An arginine juts from a helix in the middle of this site, where the starting antibody meets it with both chains: hydrophobic side chains from VH and an aspartate from VL. It belongs to our target, a DUF3253 domain-containing protein from Acidobacteriaceae.

The target sequence: MKREESTIRATILHLLKQRGEGKTICPSEVARAIAGDTRSDWEPWMEPIRNVAAGMADEGRLQITQRGHPVNAATAKGPIRLRLP

The starting antibody Fv: VH: QVQLVQSGAEVKKPGSSVKVSCKASGGKSFILGLSWVRQAPGQGLEWMGGINLILDTTNYAQKFQGRVTITADESTSTAYMELSSLRSEDTAVYYCARIDFVDGDDDDDYAGLEIIWGQGTTVTVSS VL: QSALTQPASVSASPGQSITISCTGTSSDFGDHDSVSWYQQHPGKAPKLLIFDDDKRESGVSHRFSGSKSGNTASLTISGLQAEDEADYYCSSGLSGNHKVFGTGTKVTVL

Folding the sequences together gives this model.
């Protein structure tokens, strides 16, 4: 669990750096980056990724948006995007 | 745009080893991972193994376990596949491939997906 | 690990539709395993057409469509054109971190 959290954090930051300033990524990109493109391998990572992203947002290290607007990760429903603050 | 550029063709004798390189252009890293796939003349695609730099893991197809080693050098954006104890049936084109994410709709929990293939490296094993 | 089963060849005339099957066991395709489809022209690297069973890769013609039901996935090519003459492979993950490829199907345009 702690190794998974640090892996997710590093992956989120790496993908955002590669995507470029002012751009966003989605949780499924993080999952596929960690586990590959096989759905049964990457899909279980989705909930842990959303939880870690919420924690990063609470720390001010990440912003979570829906349709371009910041949202509260704890209450947000449906698709989200991740970006650097 | 990432391109994967592989090392040139090689002719090897049975019992020797070959090491094929795969370099990502455009300054992108391999942290997302990379697979090696081969294709013997007139045959289908055969997965050999892959490396996941995020999890720091390497996986090999059982057929190649013990003969294949996959490594990466993040500082040069280059991955390597080494196959030892070569036999004539190892004559094939060897490809590297990675997943690349392309821009999707910002409103979706889903990105566009692309697999980037190297140009292939022909390895011929003959006496 | 066994390869996924595909027909060895399929042929049709320009403008017709063809469907290529890809059959695995239940362990090959589990409830959550996804299928990808690749096109390969002679002397070229494979090209991804379909991922996640039915999602087209960017830039792939809408003439290509994919589906999966049970242990069988299908690639359909409608409005067959000469440039569709190629080898086609399905792929699915098996028990983790590697892909299982299908046996391959040669499509011939008559």
């Amino acid at each position: 669990m702690k190794r998974e959290e640090s892996t997710i954090r590093a992956t989120i930051l790496h993908l955002l750096k590669q995507r470029g300033e002012g751009k966003t990524i989605c949780p499924s990109e993080v999952a596929r980056a960690i586990a590959g493109d096989t759905r049964s391998d990457w899909e279980p990572w989705m909930e842990p990724i959303r939880n870690v992203a919420a924690g990063m947002a609470d720390e001010g290290r990440l912003q979570i948006t829906q349709r371009g607007h910041p949202v509260n990760a704890a209450t947000a429903k449906g698709p989200i995007r991740l970006r650097l603050p | 745009q990432v391109q994967l550029v592989q090392s040139g063709a090689e002719v090897k004798k049975p019992g020797s080893s070959v090491k094929v390189s795969c370099k990502a252009s455009g300054g992108k890293s391999f942290i997302l991972g990379l697979s090696w796939v081969r294709q013997a003349p007139g045959q289908g695609l055969e997965w050999m193994g892959g490396i996941n730099l995020i999890l720091d893991t390497t996986n090999y197809a059982q057929k190649f376990q013990g003969r294949v080693t996959i490594t990466a050098d993040e500082s040069t954006s280059t991955a390597y596949m080494e196959l030892s104890s070569l036999r004539s049936e190892d004559t094939a084109v060897y490809y590297c491939a990675r997943i690349d994410f392309v821009d999707g709709d910002d409103d979706d929990d889903y990105a566009g997906l692309e697999i980037i293939w190297g140009q292939g490296t022909t390895v011929t094993v003959s006496s | 690990q066994s390869a996924l089963t595909q027909p060895a060849s399929v042929s049709a005339s320009p403008g017709q539709s063809i469907t290529i099957s890809c059959t695995g066991t239940s362990s090959d395709f589990g409830d959550h395993d996804s299928v990808s489809w690749y096109q390969q022209h002679p002397g070229k690297a494979p090209k991804l057409l379909i991922f996640d069973d039915d999602k087209r890769e960017s830039g792939v013609s809408h003439r290509f469509s994919g589906s999966k039901s049970g242990n069988t996935a299908s690639l359909t090519i409608s409005g067959l054109q000469a440039e569709d003459e190629a080898d086609y492979y399905c792929s699915s993950g098996l028990s983790g971190n590697h892909k299982v490829f299908g046996t391959g199907t040669k499509v011939t345009v008559l």

Numbering runs sequentially along each chain, and antibody residues are marked VH or VL. All structures and shifts in binding here come from computation, not experiment.

What happens with VL p.Ser34His and p.Asp52Gly? The result is a predicted loss. In the starting design, VL Ser34 hydrogen-bonds to the backbone of target Asp37 and Arg39, while VL Asp52 forms a salt bridge with that central arginine, Arg32. Glycine cannot supply the charge, but the variant has no reliable pose to show which substitution matters.

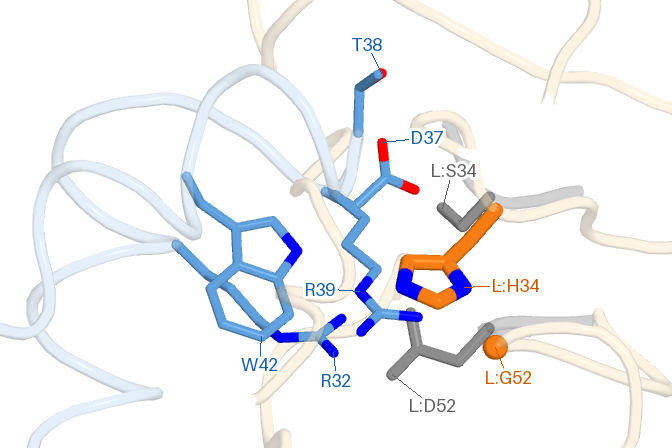
VL p.Ser34His and p.Asp52Gly, overlaid on the earlier pose near target Arg32, Asp37 and Arg39, with old side chains gray, new ones orange and target residues blue. Here and below, any dashes link polar atoms that lie close in one sampled model; the text follows the consensus of the predictions, so the two can differ.

How do VH p.Ile54Lys and p.Leu55Met fare in CDR-H2? They bring a predicted loss. VH Ile54 rests against target Thr11 and Ala33, and VH Leu55 against target Ile34. A charge may suit this largely nonpolar patch poorly, though the new contacts are uncertain.

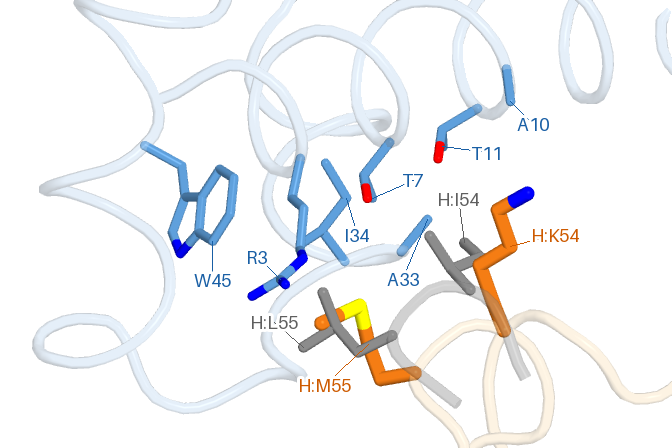
VH p.Ile54Lys and p.Leu55Met beside target Thr11, Ala33 and Ile34.

Does adding a hydroxyl in CDR-H3, through VH p.Phe101Tyr, make a difference? Predicted binding holds about level, and phenylalanine stays. Its ring lies against target Glu29, Arg32 and Ala33. Tyrosine keeps the first two contacts and adds a backbone hydrogen bond to target Arg19, while VH Asp109 loses its salt bridge to target Arg50, perhaps an even trade.

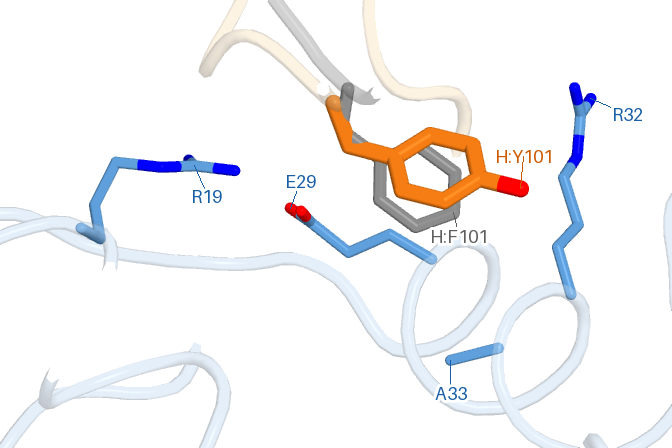
VH p.Phe101Tyr among target Arg19, Glu29, Arg32 and Ala33.

What about VH p.Phe101Leu at the same spot? This trial ends in a predicted loss. Leucine is hydrophobic too, yet the variant cannot be placed with confidence. Since tyrosine is tolerated, a broad aromatic face seems to fit this helix better than a smaller, branched side chain.

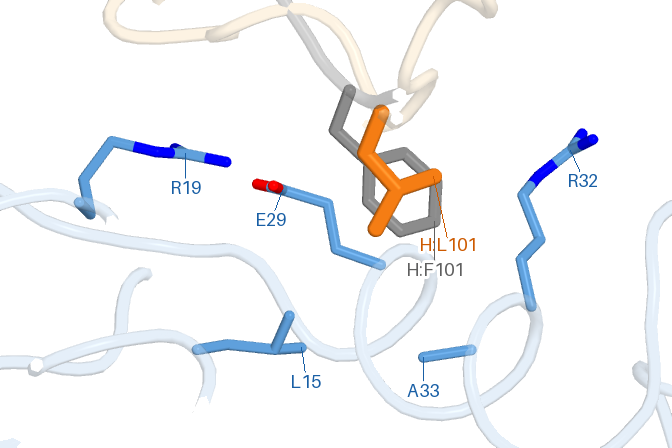
VH p.Phe101Leu near target Glu29, Arg32 and Ala33.

Where does pairing VH p.Ile54Pro with VL p.Asp52Tyr lead? To a predicted loss. Proline may distort the loop that meets target Thr11 and Ala33, and tyrosine has no charge to offer target Arg32. Without a dependable pose, both remain guesses.

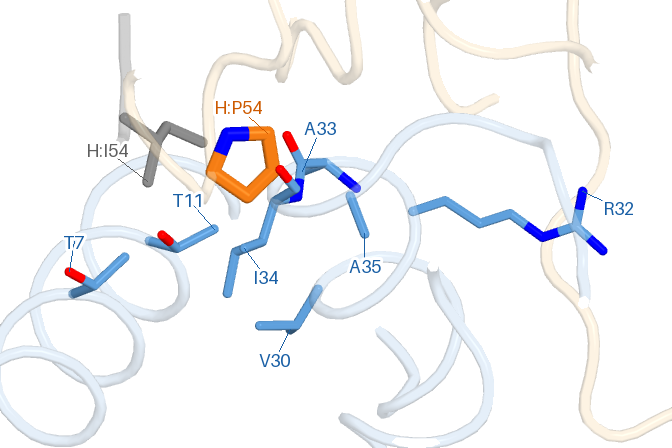
VH p.Ile54Pro, overlaid on the earlier pose near target Thr11, Ala33 and Ile34.

How does CDR-H3 respond to VH p.Phe101Lys and p.Asp107Trp? A predicted loss follows. The pair removes the ring beside target Arg32 and the aspartate beside target Arg67. Lysine could be repelled by the former, although the modelled complex is too uncertain to say.

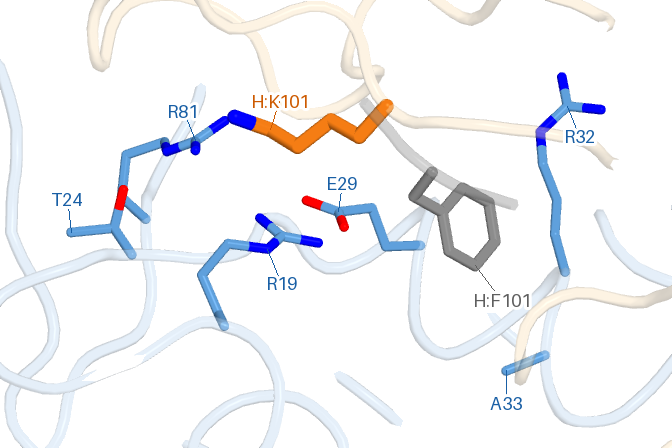
VH p.Phe101Lys with target Arg19, Glu29, Arg32 and Ala33.

What comes of VL p.Ser34Phe with p.Asn97Asp? Together they give a predicted loss. Phenylalanine cannot reproduce serine's hydrogen bonds to the target backbone, while VL Asn97 only grazes target Ala35 to begin with. No trustworthy pose emerges, and although bulk at VL position 34 is a suspect again, neither trial isolates it.

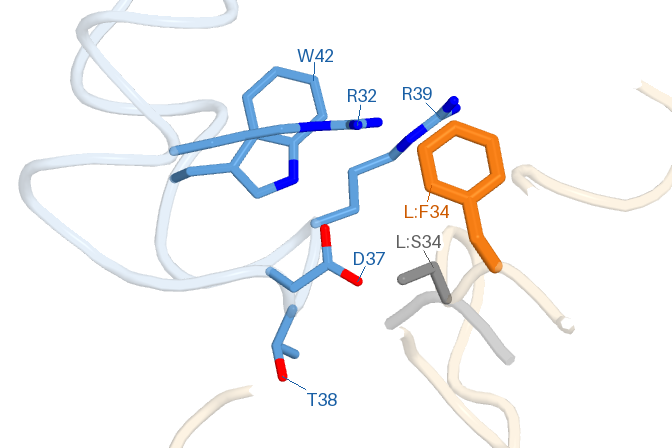
VL p.Ser34Phe beside target Asp37, Thr38 and Arg39.

And VH p.Ile54Asp combined with p.Asp106Ser? This also registers as a predicted loss. One substitution puts a charge where isoleucine meets target Thr11 and Ala33, and the other removes the charge paired with target Arg81. Either could be responsible, and the variant's contacts are unresolved.

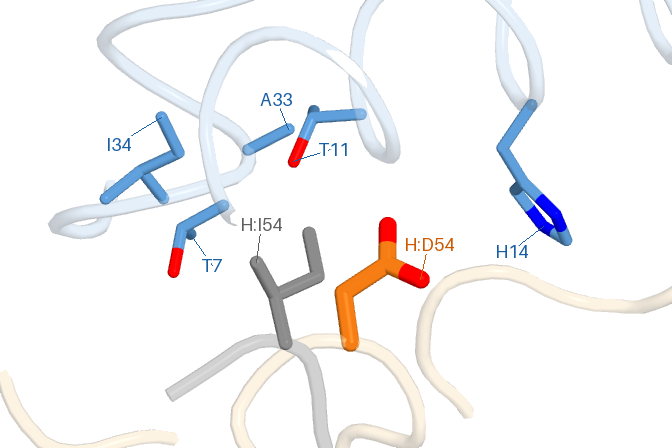
VH p.Ile54Asp near target Thr11, Ala33 and Ile34.

What do VH p.Leu32Phe and p.Gly33His do in CDR-H1? They deliver a large predicted gain, and this variant replaces the starting design as the current lead. Where leucine touches target Leu15, phenylalanine also reaches His14 and Ala33. Where glycine makes no lasting contact, histidine hydrogen-bonds to the backbone of target Arg32, Ala33 and Gly36 and nestles against Ala35 and Gly36. Filling this space apparently outweighs what slips elsewhere, including the hydrogen bond from VH Lys28 to target Gln18. The credit belongs to the pair.

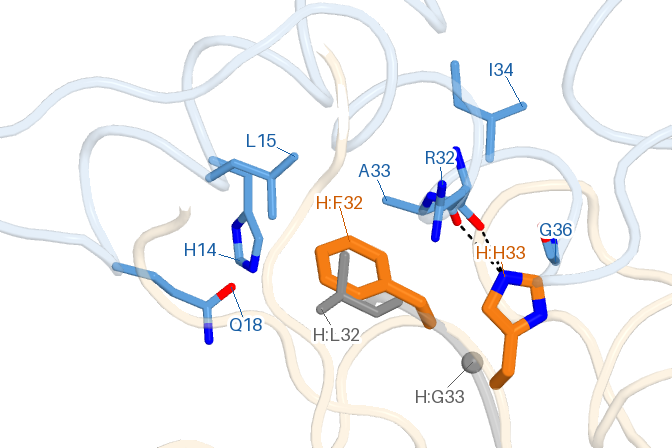
VH p.Leu32Phe and p.Gly33His with target His14, Leu15, Arg32, Ala33 and Gly36.

How does VH p.Ala111Pro compare with the current lead? It yields a predicted gain and is carried forward. Alanine touches target Glu29 and makes a backbone hydrogen bond to Ser28. Proline gives up that bond but spans target Cys26, Glu29 and Arg32, while VH Asp106 picks up bonds to target Thr24 and Arg81. The ring may both add surface and steady CDR-H3.

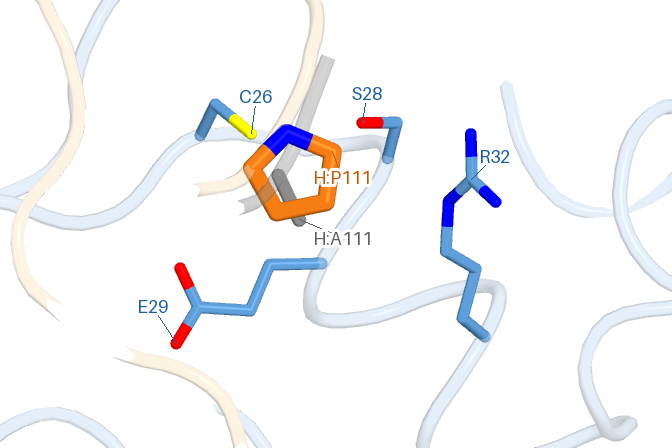
VH p.Ala111Pro against target Cys26, Ser28, Glu29 and Arg32.

What if VH p.Asp107Tyr swaps a charge for a ring? The prediction hardly moves, so aspartate remains. In the current lead it forms a salt bridge with target Arg67. Tyrosine leans on the same arginine, which may compensate.

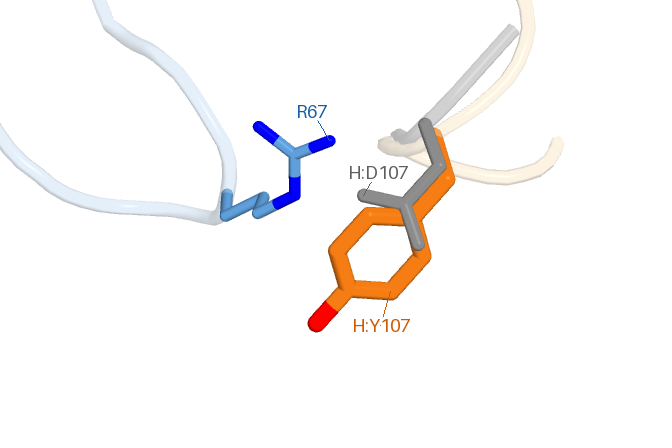
VH p.Asp107Tyr next to target Arg67.

How does VH p.Pro111Ala play out alongside VL p.Asp53Tyr? The combination is a predicted loss. Alanine keeps target Glu29 but lets go of Cys26 and Arg32. Tyrosine forfeits aspartate's salt bridge to target Arg39, and VL Asp33 loses its hydrogen bond to target Ser40. This fits proline's earlier benefit, though both substitutions may contribute.

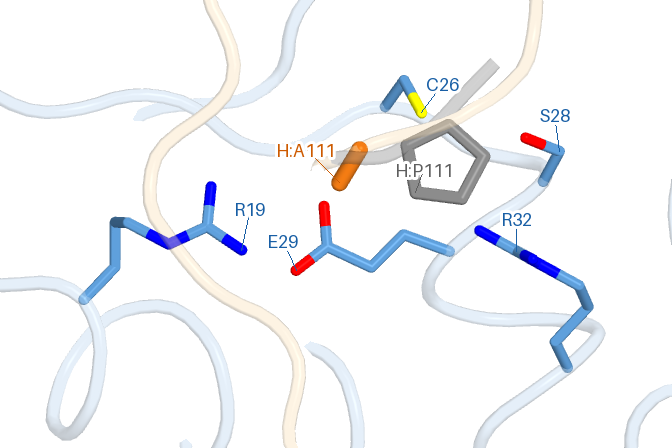
VH p.Pro111Ala near target Cys26, Glu29 and Arg32.

What follows from trimming CDR-H3 side chains with VH p.Asp108Gly and p.Leu113Ala? The predicted loss is large. In the current lead, the aspartate only brushes target Pro79 and Arg81, and the leucine target Arg32, so losing those contacts explains little. However, VH Phe101, Asp103 and Asp109 also lose contacts, suggesting that one or both of the replaced residues support the loop's shape.

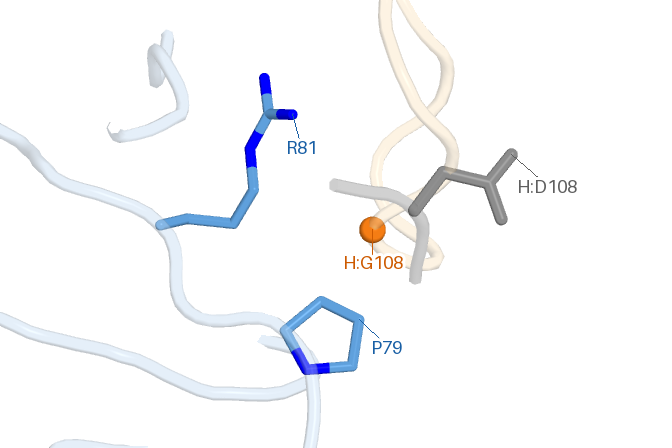
VH p.Asp108Gly beside target Pro79 and Arg81.

Where do VH p.His33Asn and p.Pro111Ala leave the design? With a large predicted loss. Asparagine bonds to the backbone of target Ala33 but misses Arg32 and Gly36, and alanine again touches only Glu29. VL gains a bond to target Asp37 while losing links to Arg39 and Asp41. The drop exceeds that of the other alanine reversion, which hints at histidine's importance without isolating it.

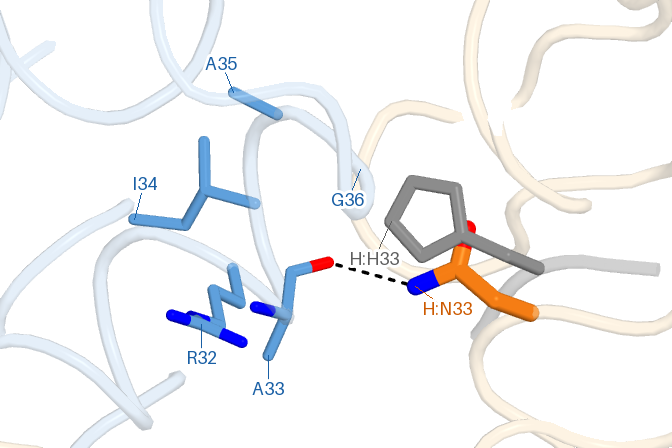
VH p.His33Asn along target Arg32 to Gly36.

What is the effect of VH p.Gly104Thr with VL p.Ser95Gly? A predicted gain, and both join the current lead. Threonine turns a glancing contact with target Arg81 into a hydrogen bond, and VH Asp103 gains a salt bridge there and a contact with target Arg19. VL position 95 barely reaches the target either way. Contacts with target Cys26 and Arg39 are lost, so the richer network around Arg81 is a plausible explanation, though neither substitution is tested alone.

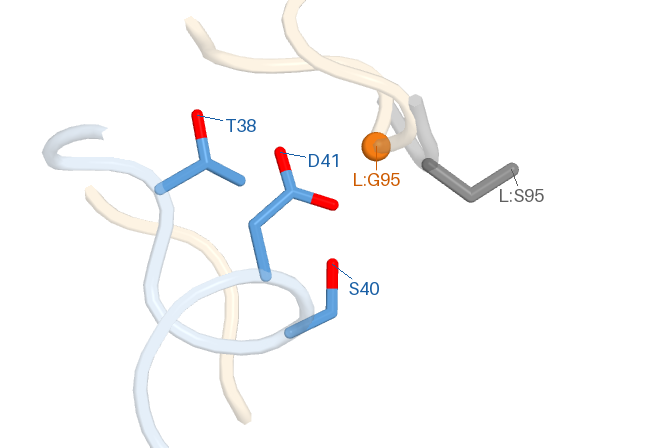
VL p.Ser95Gly near target Thr38, Ser40 and Asp41.

How about VH p.Pro111Asn together with VL p.Gly93Pro? A large predicted loss results. Asparagine touches target Cys26 and Glu29 but loses Arg32, while the new VL proline presses on target Thr38. VL Asp52 ends up near the like-charged target Asp37, and VH Asp103 and Asp105 lose bonds to target Arg81. Altered backbone flexibility may be shifting the whole fit.

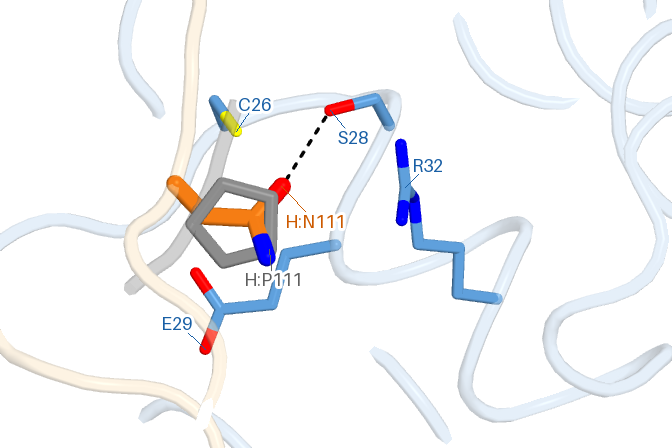
VH p.Pro111Asn with target Cys26, Ser28, Glu29 and Arg32.

Do VH p.Val102Thr and VL p.Asp33Gln shift the balance? Predicted binding is essentially unchanged, and neither is kept. Threonine makes a backbone hydrogen bond to target Arg19, which valine scarcely reaches. Glutamine preserves aspartate's hydrogen bond to target Ser40 but drops the contact with Thr38, so the effects may cancel.

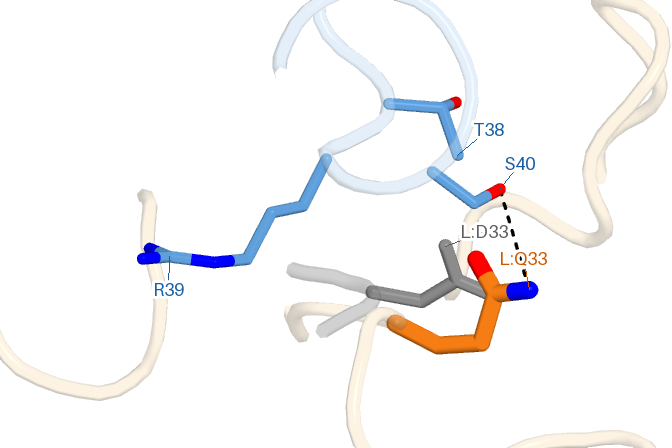
VL p.Asp33Gln beside target Thr38, Arg39 and Ser40.

What does VH p.Phe101Trp do when paired with p.Asp106Ser? The two produce a predicted loss. Tryptophan covers the same target residues as phenylalanine, but serine loses aspartate's hydrogen bond to target Thr24 and its salt bridge to Arg81. VH Asp103, Thr104 and Asp105 lose their bonds to that arginine too. The contacts point toward the serine, without clearing the larger ring.

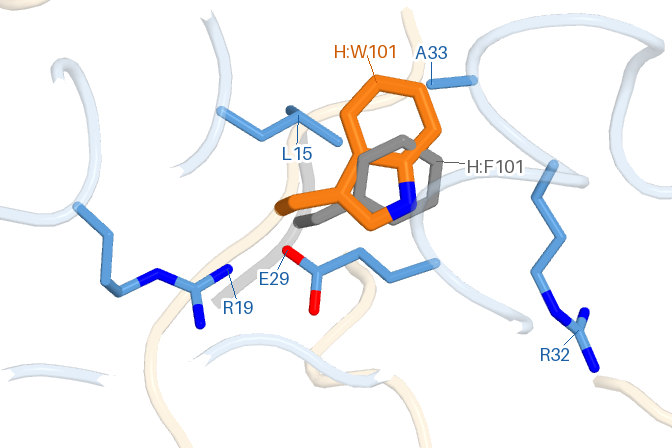
VH p.Phe101Trp against target Glu29, Arg32 and Ala33.

The best design overall carries VH p.Leu32Phe, p.Gly33His, p.Gly104Thr and p.Ala111Pro, plus VL p.Ser95Gly. It shows a large predicted gain over the start, with a confidently modelled interface.

Its sequence: VH: QVQLVQSGAEVKKPGSSVKVSCKASGGKSFIFHLSWVRQAPGQGLEWMGGINLILDTTNYAQKFQGRVTITADESTSTAYMELSSLRSEDTAVYYCARIDFVDTDDDDDYPGLEIIWGQGTTVTVSS VL: QSALTQPASVSASPGQSITISCTGTSSDFGDHDSVSWYQQHPGKAPKLLIFDDDKRESGVSHRFSGSKSGNTASLTISGLQAEDEADYYCSSGLGGNHKVFGTGTKVTVL

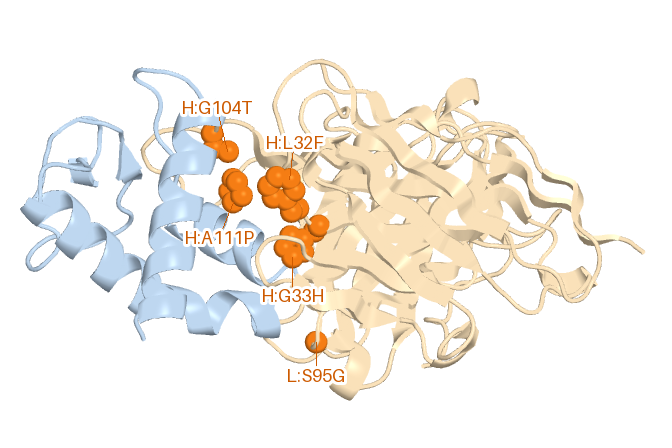
The final complex, with the target pale blue, the antibody pale orange and side chains that differ from the start as orange spheres.

Against this target, the predictions favor a close fit over the stretch from Glu29 to Gly36. That means phenylalanine and a hydrogen-bonding histidine at VH positions 32 and 33, phenylalanine or tyrosine at VH 101, and proline at VH 111. They also favor an acidic, polar CDR-H3, with VH Asp103, Thr104 and Asp106 gathered around target Arg81, while VH 107 accepts either aspartate or tyrosine.

Paired substitutions give more tentative advice: keep VH 54 and 55 hydrophobic, VL 34 small, and VL Asp52 opposite target Arg32. They also argue against stripping charge from VH 106, putting proline at VL 93, or trimming VH Asp108 and Leu113 together, since residues that hardly touch the target may still position those that do.